# A helical minibinder against a chagasin-domain protein

The starting design is an 85-residue minibinder that lays two helices against its target, the proteinase inhibitor I42 chagasin domain-containing protein. All structures here are predicted, and binding outcomes are computed from them rather than measured.

Target sequence: MTSPRLLVPLSFALLSACAQQSSQPVDLDAESECPKRLQVGQILTLTLPSNPTTGYRWLVQNPAPNVLQSLGPEVYSAPEDTGIVGSSGLSTWRFQARATGEGNLVLVYQQPWAPEVRPVQTFDCAIRVN

Starting design: SLRERILRMMRGMRQYMQQLKQEIQEVREEKREVRQQLRDPNNSEAQRRYDRALERMLDQQERADEEQLEVVQRGYERRERLLRR

Predicted structure:
Amino acid sequence: MTSPRLLVPLSFALLSACAQQSSQPVDLDAESECPKRLQVGQILTLTLPSNPTTGYRWLVQNPAPNVLQSLGPEVYSAPEDTGIVGSSGLSTWRFQARATGEGNLVLVYQQPWAPEVRPVQTFDCAIRVN
Amino acid sequence: SLRERILRMMRGMRQYMQQLKQEIQEVREEKREVRQQLRDPNNSEAQRRYDRALERMLDQQERADEEQLEVVQRGYERRERLLRR
Repeated sequence: MTSPRLLVPLSFALLSACAQQSSQPVDLDAESECPKRLQVGQILTLTLPSNPTTGYRWLVQNPAPNVLQSLGPEVYSAPEDTGIVGSSGLSTWRFQARATGEGNLVLVYQQPWAPEVRPVQTFDCAIRVN
Repeated sequence: SLRERILRMMRGMRQYMQQLKQEIQEVREEKREVRQQLRDPNNSEAQRRYDRALERMLDQQERADEEQLEVVQRGYERRERLLRR
């Protein structure tokens, strides 16, 4: 009953050594930490307060695509004891620095159905990748 | 006019509700796949730990989307009632 699995050859050990030290993850949760410096290959984890019960959602206005690659969609984490209407949680996005250069990571907090209304909060972080 | 602004808002809400329903469906499908993997007795314990963590994250994402959907649905219904006056 074993499904066939393709094993990746281990002969790539030399390539693994080339990628080793840029792998330290970098956390980001406030504009006061910006500008944020990364090396190519580093993973950036952005975490912002988020409350889906209010109808507001963080929307990515600019993912800094010249320097960052998104590693997946927003992931929402509720407080462990939540179930209470109005409780705030955390939204997380993960990116990888893929190219040297500079860009801005920009998100806005707004009701997605009312784009003409000014966002109630913004997050704007200059990203520099070496 | 006020009526035109309300109708425009309701159109945006309907579009967003459709998007949320699609996202919820996609999350539920992914959860079913993860749960099926968790039932496979041949998977390693490392794979099971990864799959359990993924299931928890998808549960939270589904709940967040459902809460957003409820908020938008109530807002839509409230505006619908205003137009019927």

On binder helix 1, M9, M13 and Y16 gather around W113 in a target loop, joined by V72 from helix 2. Binder Y16 and E23 make polar contacts with target R57. Along helix 2, M57, Q60, Q61 and A64 follow the target strand from V75 to S77, while Q68 and V71 meet the target segment from P52 to Y56.

Each mutant is made from the incumbent, the best design so far, and compared with it.

## Helix 2 along the target surface

The binder bearing Q61→E is predicted to engage the target far less tightly than the starting design does. Binder Q61 hydrogen-bonds to the backbone of target Y76, whereas the mutant cannot be placed reliably. Glutamate keeps the shape but adds a charge and loses the amide's hydrogen-bond donor, which this backbone may need.

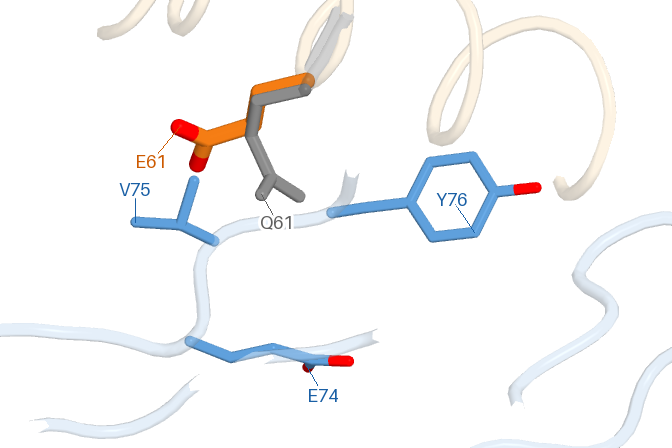
Q61→E overlaid on the earlier pose near target E74, V75 and Y76, with the old side chain gray, the new one orange and target residues blue. Each close-up shows one of several predicted models, with close polar atoms joined by dashes; some don't hold up in repeat predictions, and the text doesn't count them.

The modelled interaction between the target and the E67→Q mutant benefits greatly. Binder E67 only grazes target P52 and T53, while Q67 settles against T53. Elsewhere, binder Q60 gains contact with target A78, and binder V71 leaves target T53. A neutral amide is probably easier than a carboxylate to bring against this uncharged patch. This mutant becomes the incumbent.

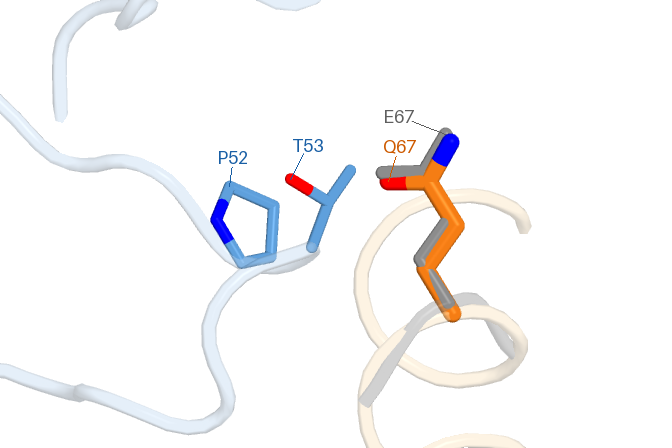
E67→Q beside target P52 and T53.

## Helix 1 facing target W113 and R57

M13→I is expected to render the binder far less potent at binding than the incumbent. Binder M13 lies against target W113, and with isoleucine no dependable pose emerges. Flexible methionine may follow the indole ring in a way that a shorter, β-branched side chain cannot.

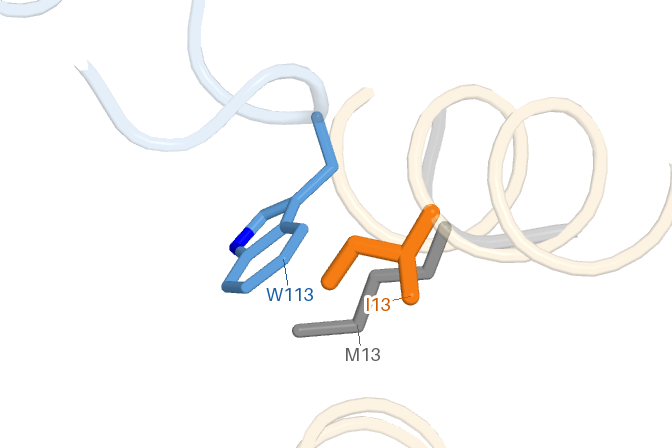
M13→I overlaid on the earlier pose, with target W113.

With E23→Y, the binder is predicted to hold the target much less tightly. The salt bridge from binder E23 to target R57 disappears, and tyrosine finds no lasting contact. Binder D65 and Q68 engage that arginine, but Q68 loses its hold on target P52 and binder Q60 its packing against target A78. The acid may help keep this whole network in place.

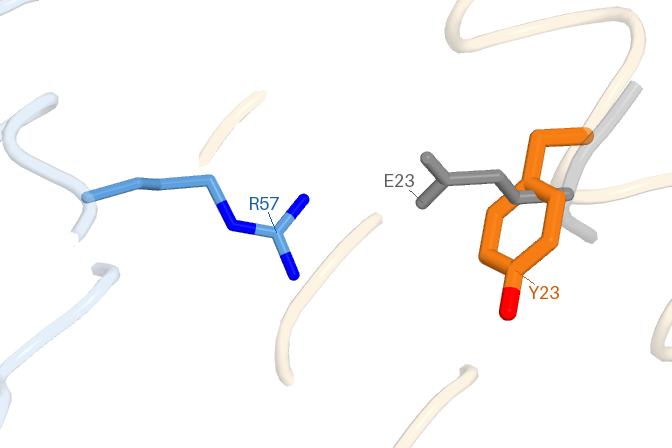
E23→Y beside target R57.

## Helix 2 beside the target strands

The computed interaction suffers with M57→A. Binder M57 rests on target V75, while alanine loses that contact and only brushes target Y76. A methyl group appears too short to cover this hydrophobic spot.

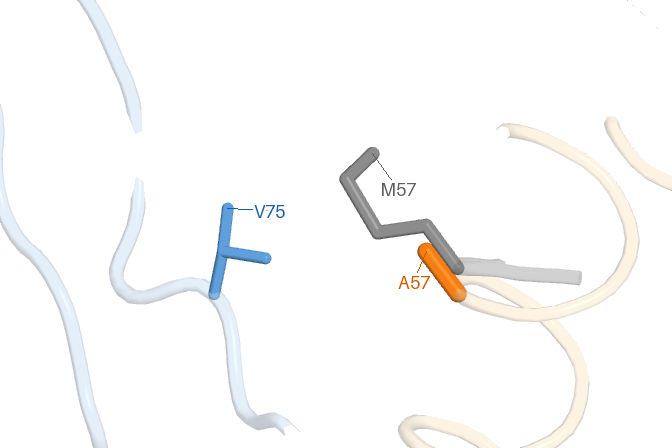
M57→A beside target V75.

D65→F is predicted to leave the binder about as potent at binding as the incumbent. Both side chains make only marginal contact with target R57, so the ring finds little to cover. Binder V71 regains target T53, while binder Q60 stops resting on target S77. The change is not kept.

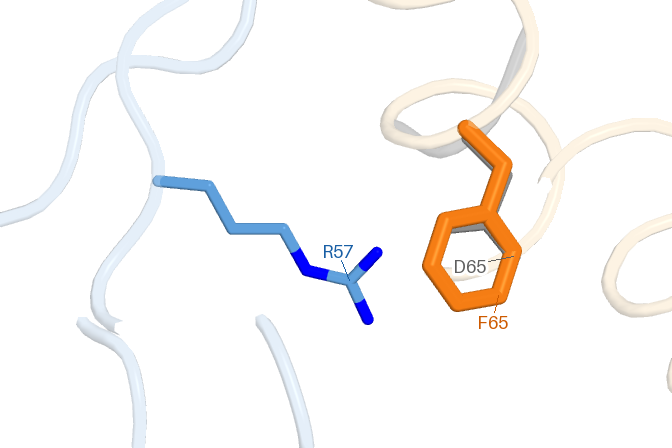
D65→F near target R57.

The binder bearing Q60→D is expected to engage the target more tightly than the incumbent does. Like binder Q60, aspartate contacts target S77 and A78 and hydrogen-bonds to the A78 backbone, but it also meets target Y76. The shorter side chain may fit more snugly along the strand. The incumbent now carries E67→Q + Q60→D.

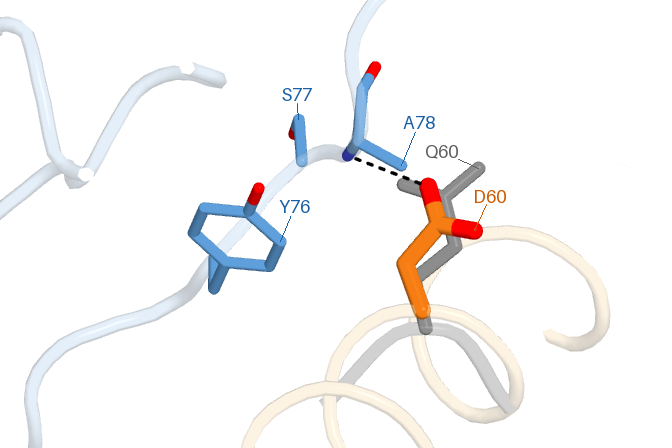
Q60→D with target Y76, S77 and A78.

## Around the target's W113 loop

The predicted interaction suffers heavily in the V72→T mutant. Binder V72 sits against target W113, which threonine scarcely contacts. The two side chains have nearly the same shape, so the likely cost is a polar hydroxyl replacing a methyl beside the ring.

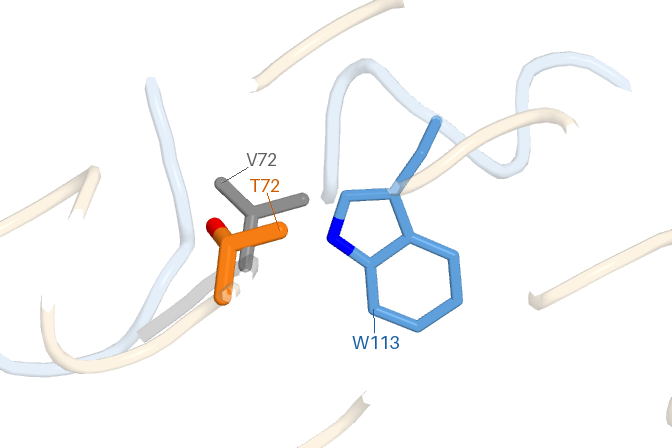
V72→T beside target W113.

Y16→I makes the binder far less potent in modelled binding. Binder Y16 both hydrogen-bonds to target R57 and covers target P112 and W113. The mutant has no trustworthy pose to inspect, but isoleucine lacks the hydroxyl and broad ring that probably let tyrosine do both jobs.

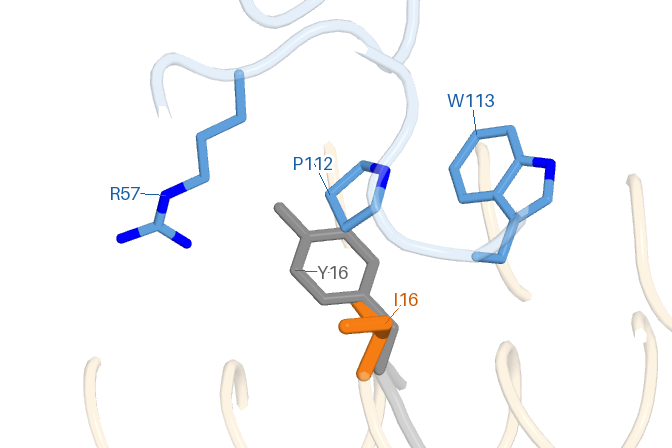
Y16→I overlaid on the earlier pose, with target R57, P112 and W113.

## Between target Y76 and R57

The binder carrying Q61→L is computed to engage the target far less tightly than the incumbent does. Leucine lies against target Y76 but cannot hydrogen-bond to its backbone. Binder Q68 also loses its bond to target P52, while binder D65 gains a salt bridge to target R57. Hydrophobic contact seems a poor substitute for the amide's bond.

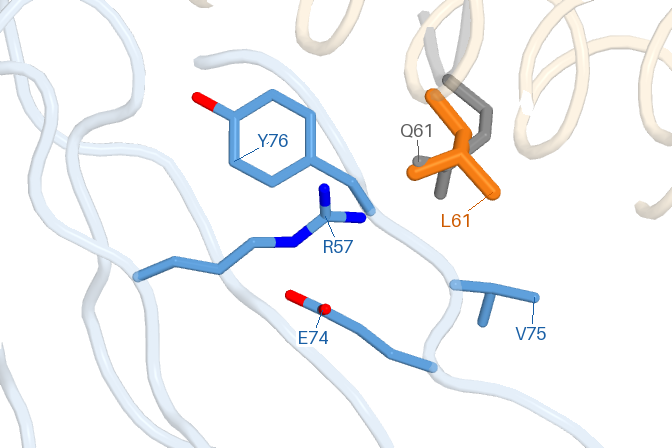
Q61→L with target R57, E74, V75 and Y76.

The modelled interaction between the target and the D65→E mutant suffers. Binder D65 hardly reaches target R57, and the longer glutamate forms a salt bridge with it. These contacts do not explain the loss, though they caution against assuming that a new salt bridge helps.

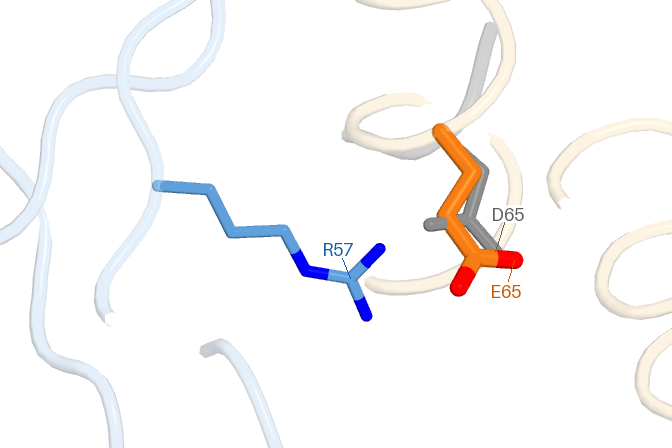
D65→E near target R57.

## The target's W113 and P52 patches

M9→A is predicted to render the binder less potent at binding than the incumbent. Binder M9 leans on target W113, while alanine keeps only a glancing contact. The truncation probably leaves part of the indole uncovered.

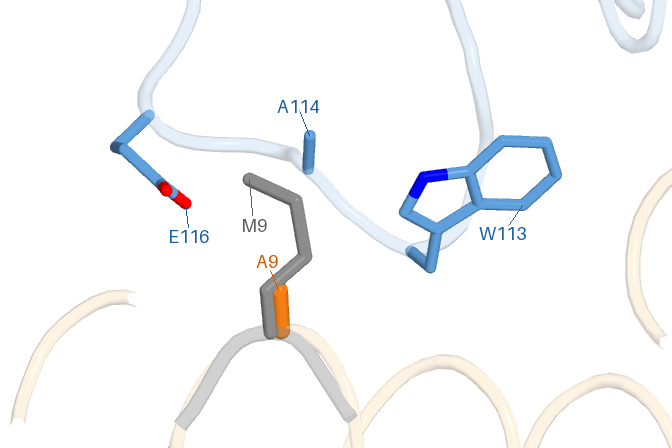
M9→A with target W113, A114 and E116.

With Q68→W, the binder is expected to engage the target far less tightly. Binder Q68 hydrogen-bonds to the backbone of target P52 and Y56 and nestles against P52 and G55. Tryptophan loses those bonds and, in a different binding pose, contacts target P52, R57, E74 and Y76. Its bulk seems incompatible with the original fit.

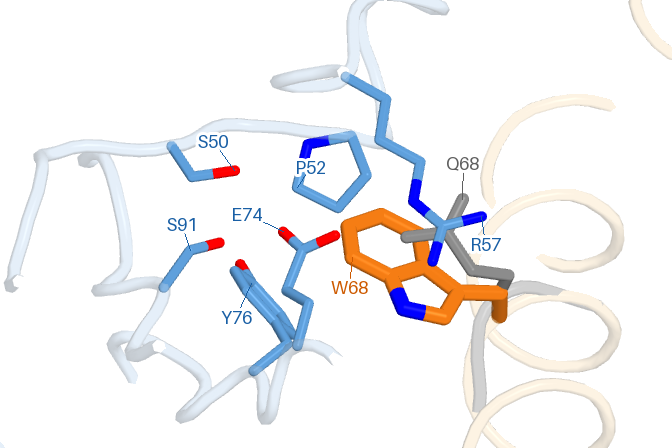
Q68→W with the old binder overlaid on the new pose, near target P52, R57, E74 and Y76.

## From the target's Y76 strand to its W113 loop

The computed interaction suffers with Q61→K. Lysine gives up the bond to the target Y76 backbone and finds no stable partner. Target R57 trades its salt bridge with binder E23 for one with binder D65. Binder Q67 and Q68 gain contact with target P52 and R57 respectively, apparently without making up for the losses.

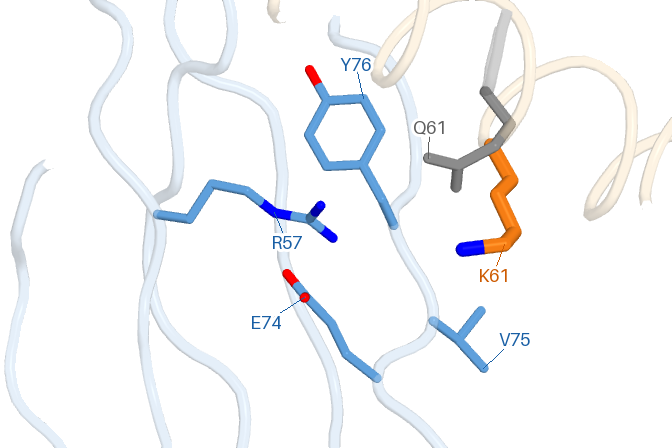
Q61→K with target R57, E74, V75 and Y76.

Y16→D is expected to leave the binder much less potent at binding than the incumbent. No convincing pose is found. Aspartate could in principle pair with target R57, but like isoleucine it lacks tyrosine's reach and the ring that covers target P112 and W113.

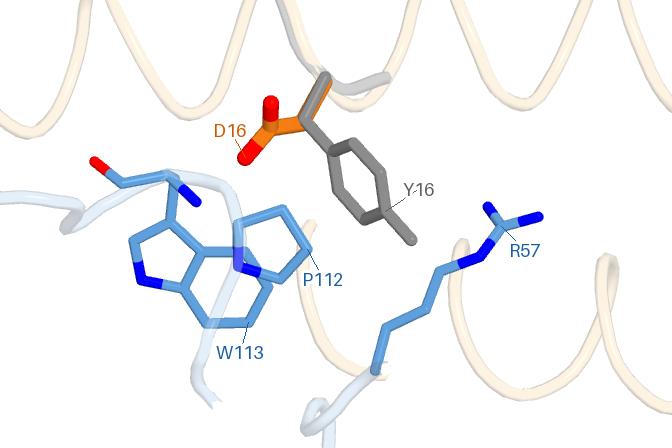
Y16→D overlaid on the earlier pose, with target R57, P112 and W113.

The binder bearing V72→I is predicted to engage the target far less tightly. Valine fits against target W113, yet one added carbon leaves the binder without a reliable placement. Together with the threonine result, this suggests a site sensitive to both size and polarity.

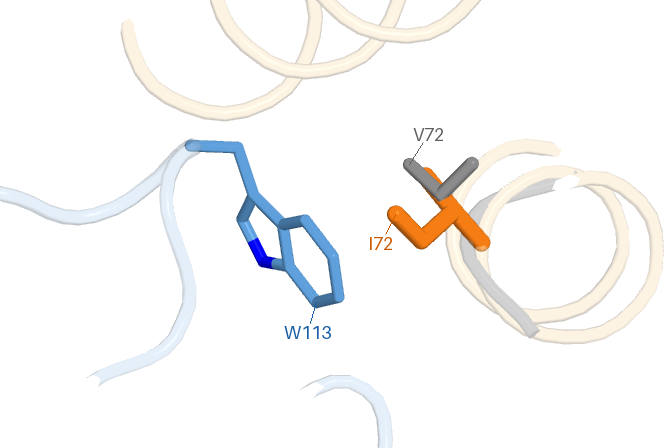
V72→I overlaid on the earlier pose, with target W113.

## Helix 2 over target Y76

The modelled interaction between the target and the Q61→N mutant benefits. Asparagine keeps the hydrogen bond to the target Y76 backbone and adds packing against that residue. Given the glutamate, leucine and lysine results, a neutral amide appears to be what matters, with the shorter one fitting more closely. Q61→N joins the incumbent.

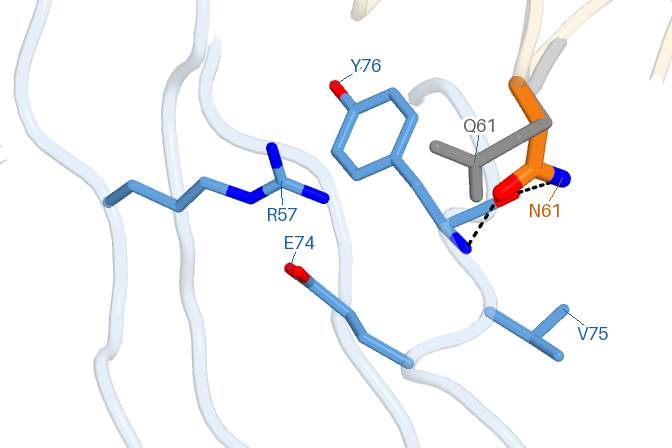
Q61→N with target R57, E74, V75 and Y76.

A64→M is predicted to render the binder less potent at binding than this incumbent. Binder A64 tucks against target P52 and Y76, and methionine extends to target E74 as well. Binder N61 gains a bond to the target E74 backbone but loses its packing against Y76. Binder D65 also pairs with target R57, and binder V71 meets target T53. Despite the added contacts, the larger side chain may prop the helix out of its close fit, and the change is dropped.

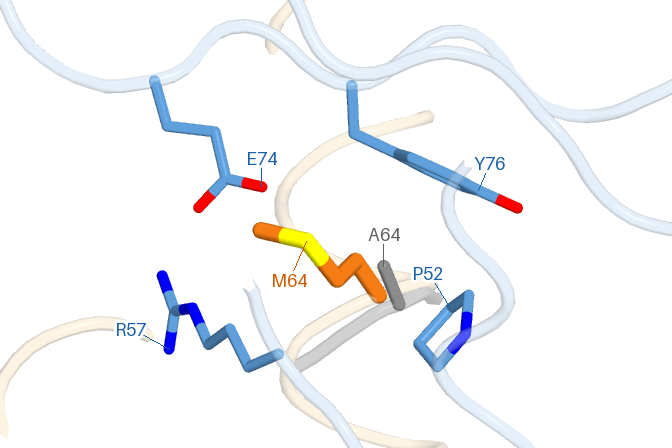
A64→M with target P52, R57, E74 and Y76.

## The whole interface

The best design carries Q60→D + Q61→N + E67→Q. It is predicted to bind far better than the starting design, and its interface is modelled with confidence.

Final design: SLRERILRMMRGMRQYMQQLKQEIQEVREEKREVRQQLRDPNNSEAQRRYDRALERMLDDNERADEQQLEVVQRGYERRERLLRR

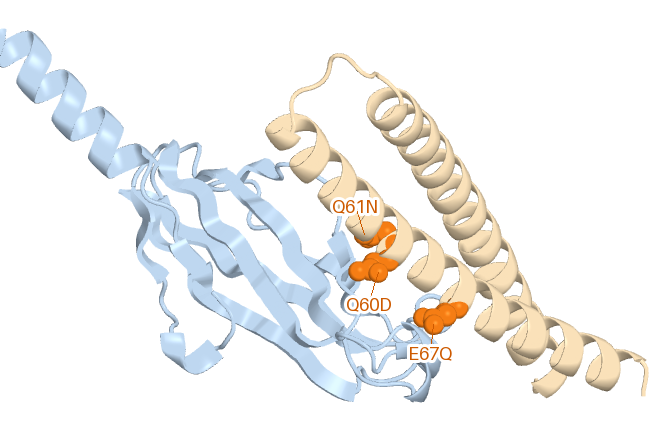
The final complex, with the target pale blue, the binder pale orange and the changed side chains D60, N61 and Q67 as orange spheres.

Around target W113, the predictions favor a closely fitted hydrophobic cluster: long, flexible methionines at binder positions 9 and 13, valine at 72, and a tyrosine at 16 that also bonds to target R57. That arginine is best served by an acid at binder position 23, while neither a ring nor a longer acid at 65 brings a gain.

Along the target's V75 to A78 stretch, they favor methionine's reach at binder position 57, then short polar side chains that bond to backbone: aspartate at 60 and asparagine at 61. Near target P52 and T53, they favor a small alanine at binder position 64 and neutral glutamines at 67 and 68.

The predictions argue against trimming the binder's methionines, removing the ring at 16 or the acid at 23, placing charged or purely hydrophobic residues at 61, making 72 polar, and adding bulk at 64, 68 or 72.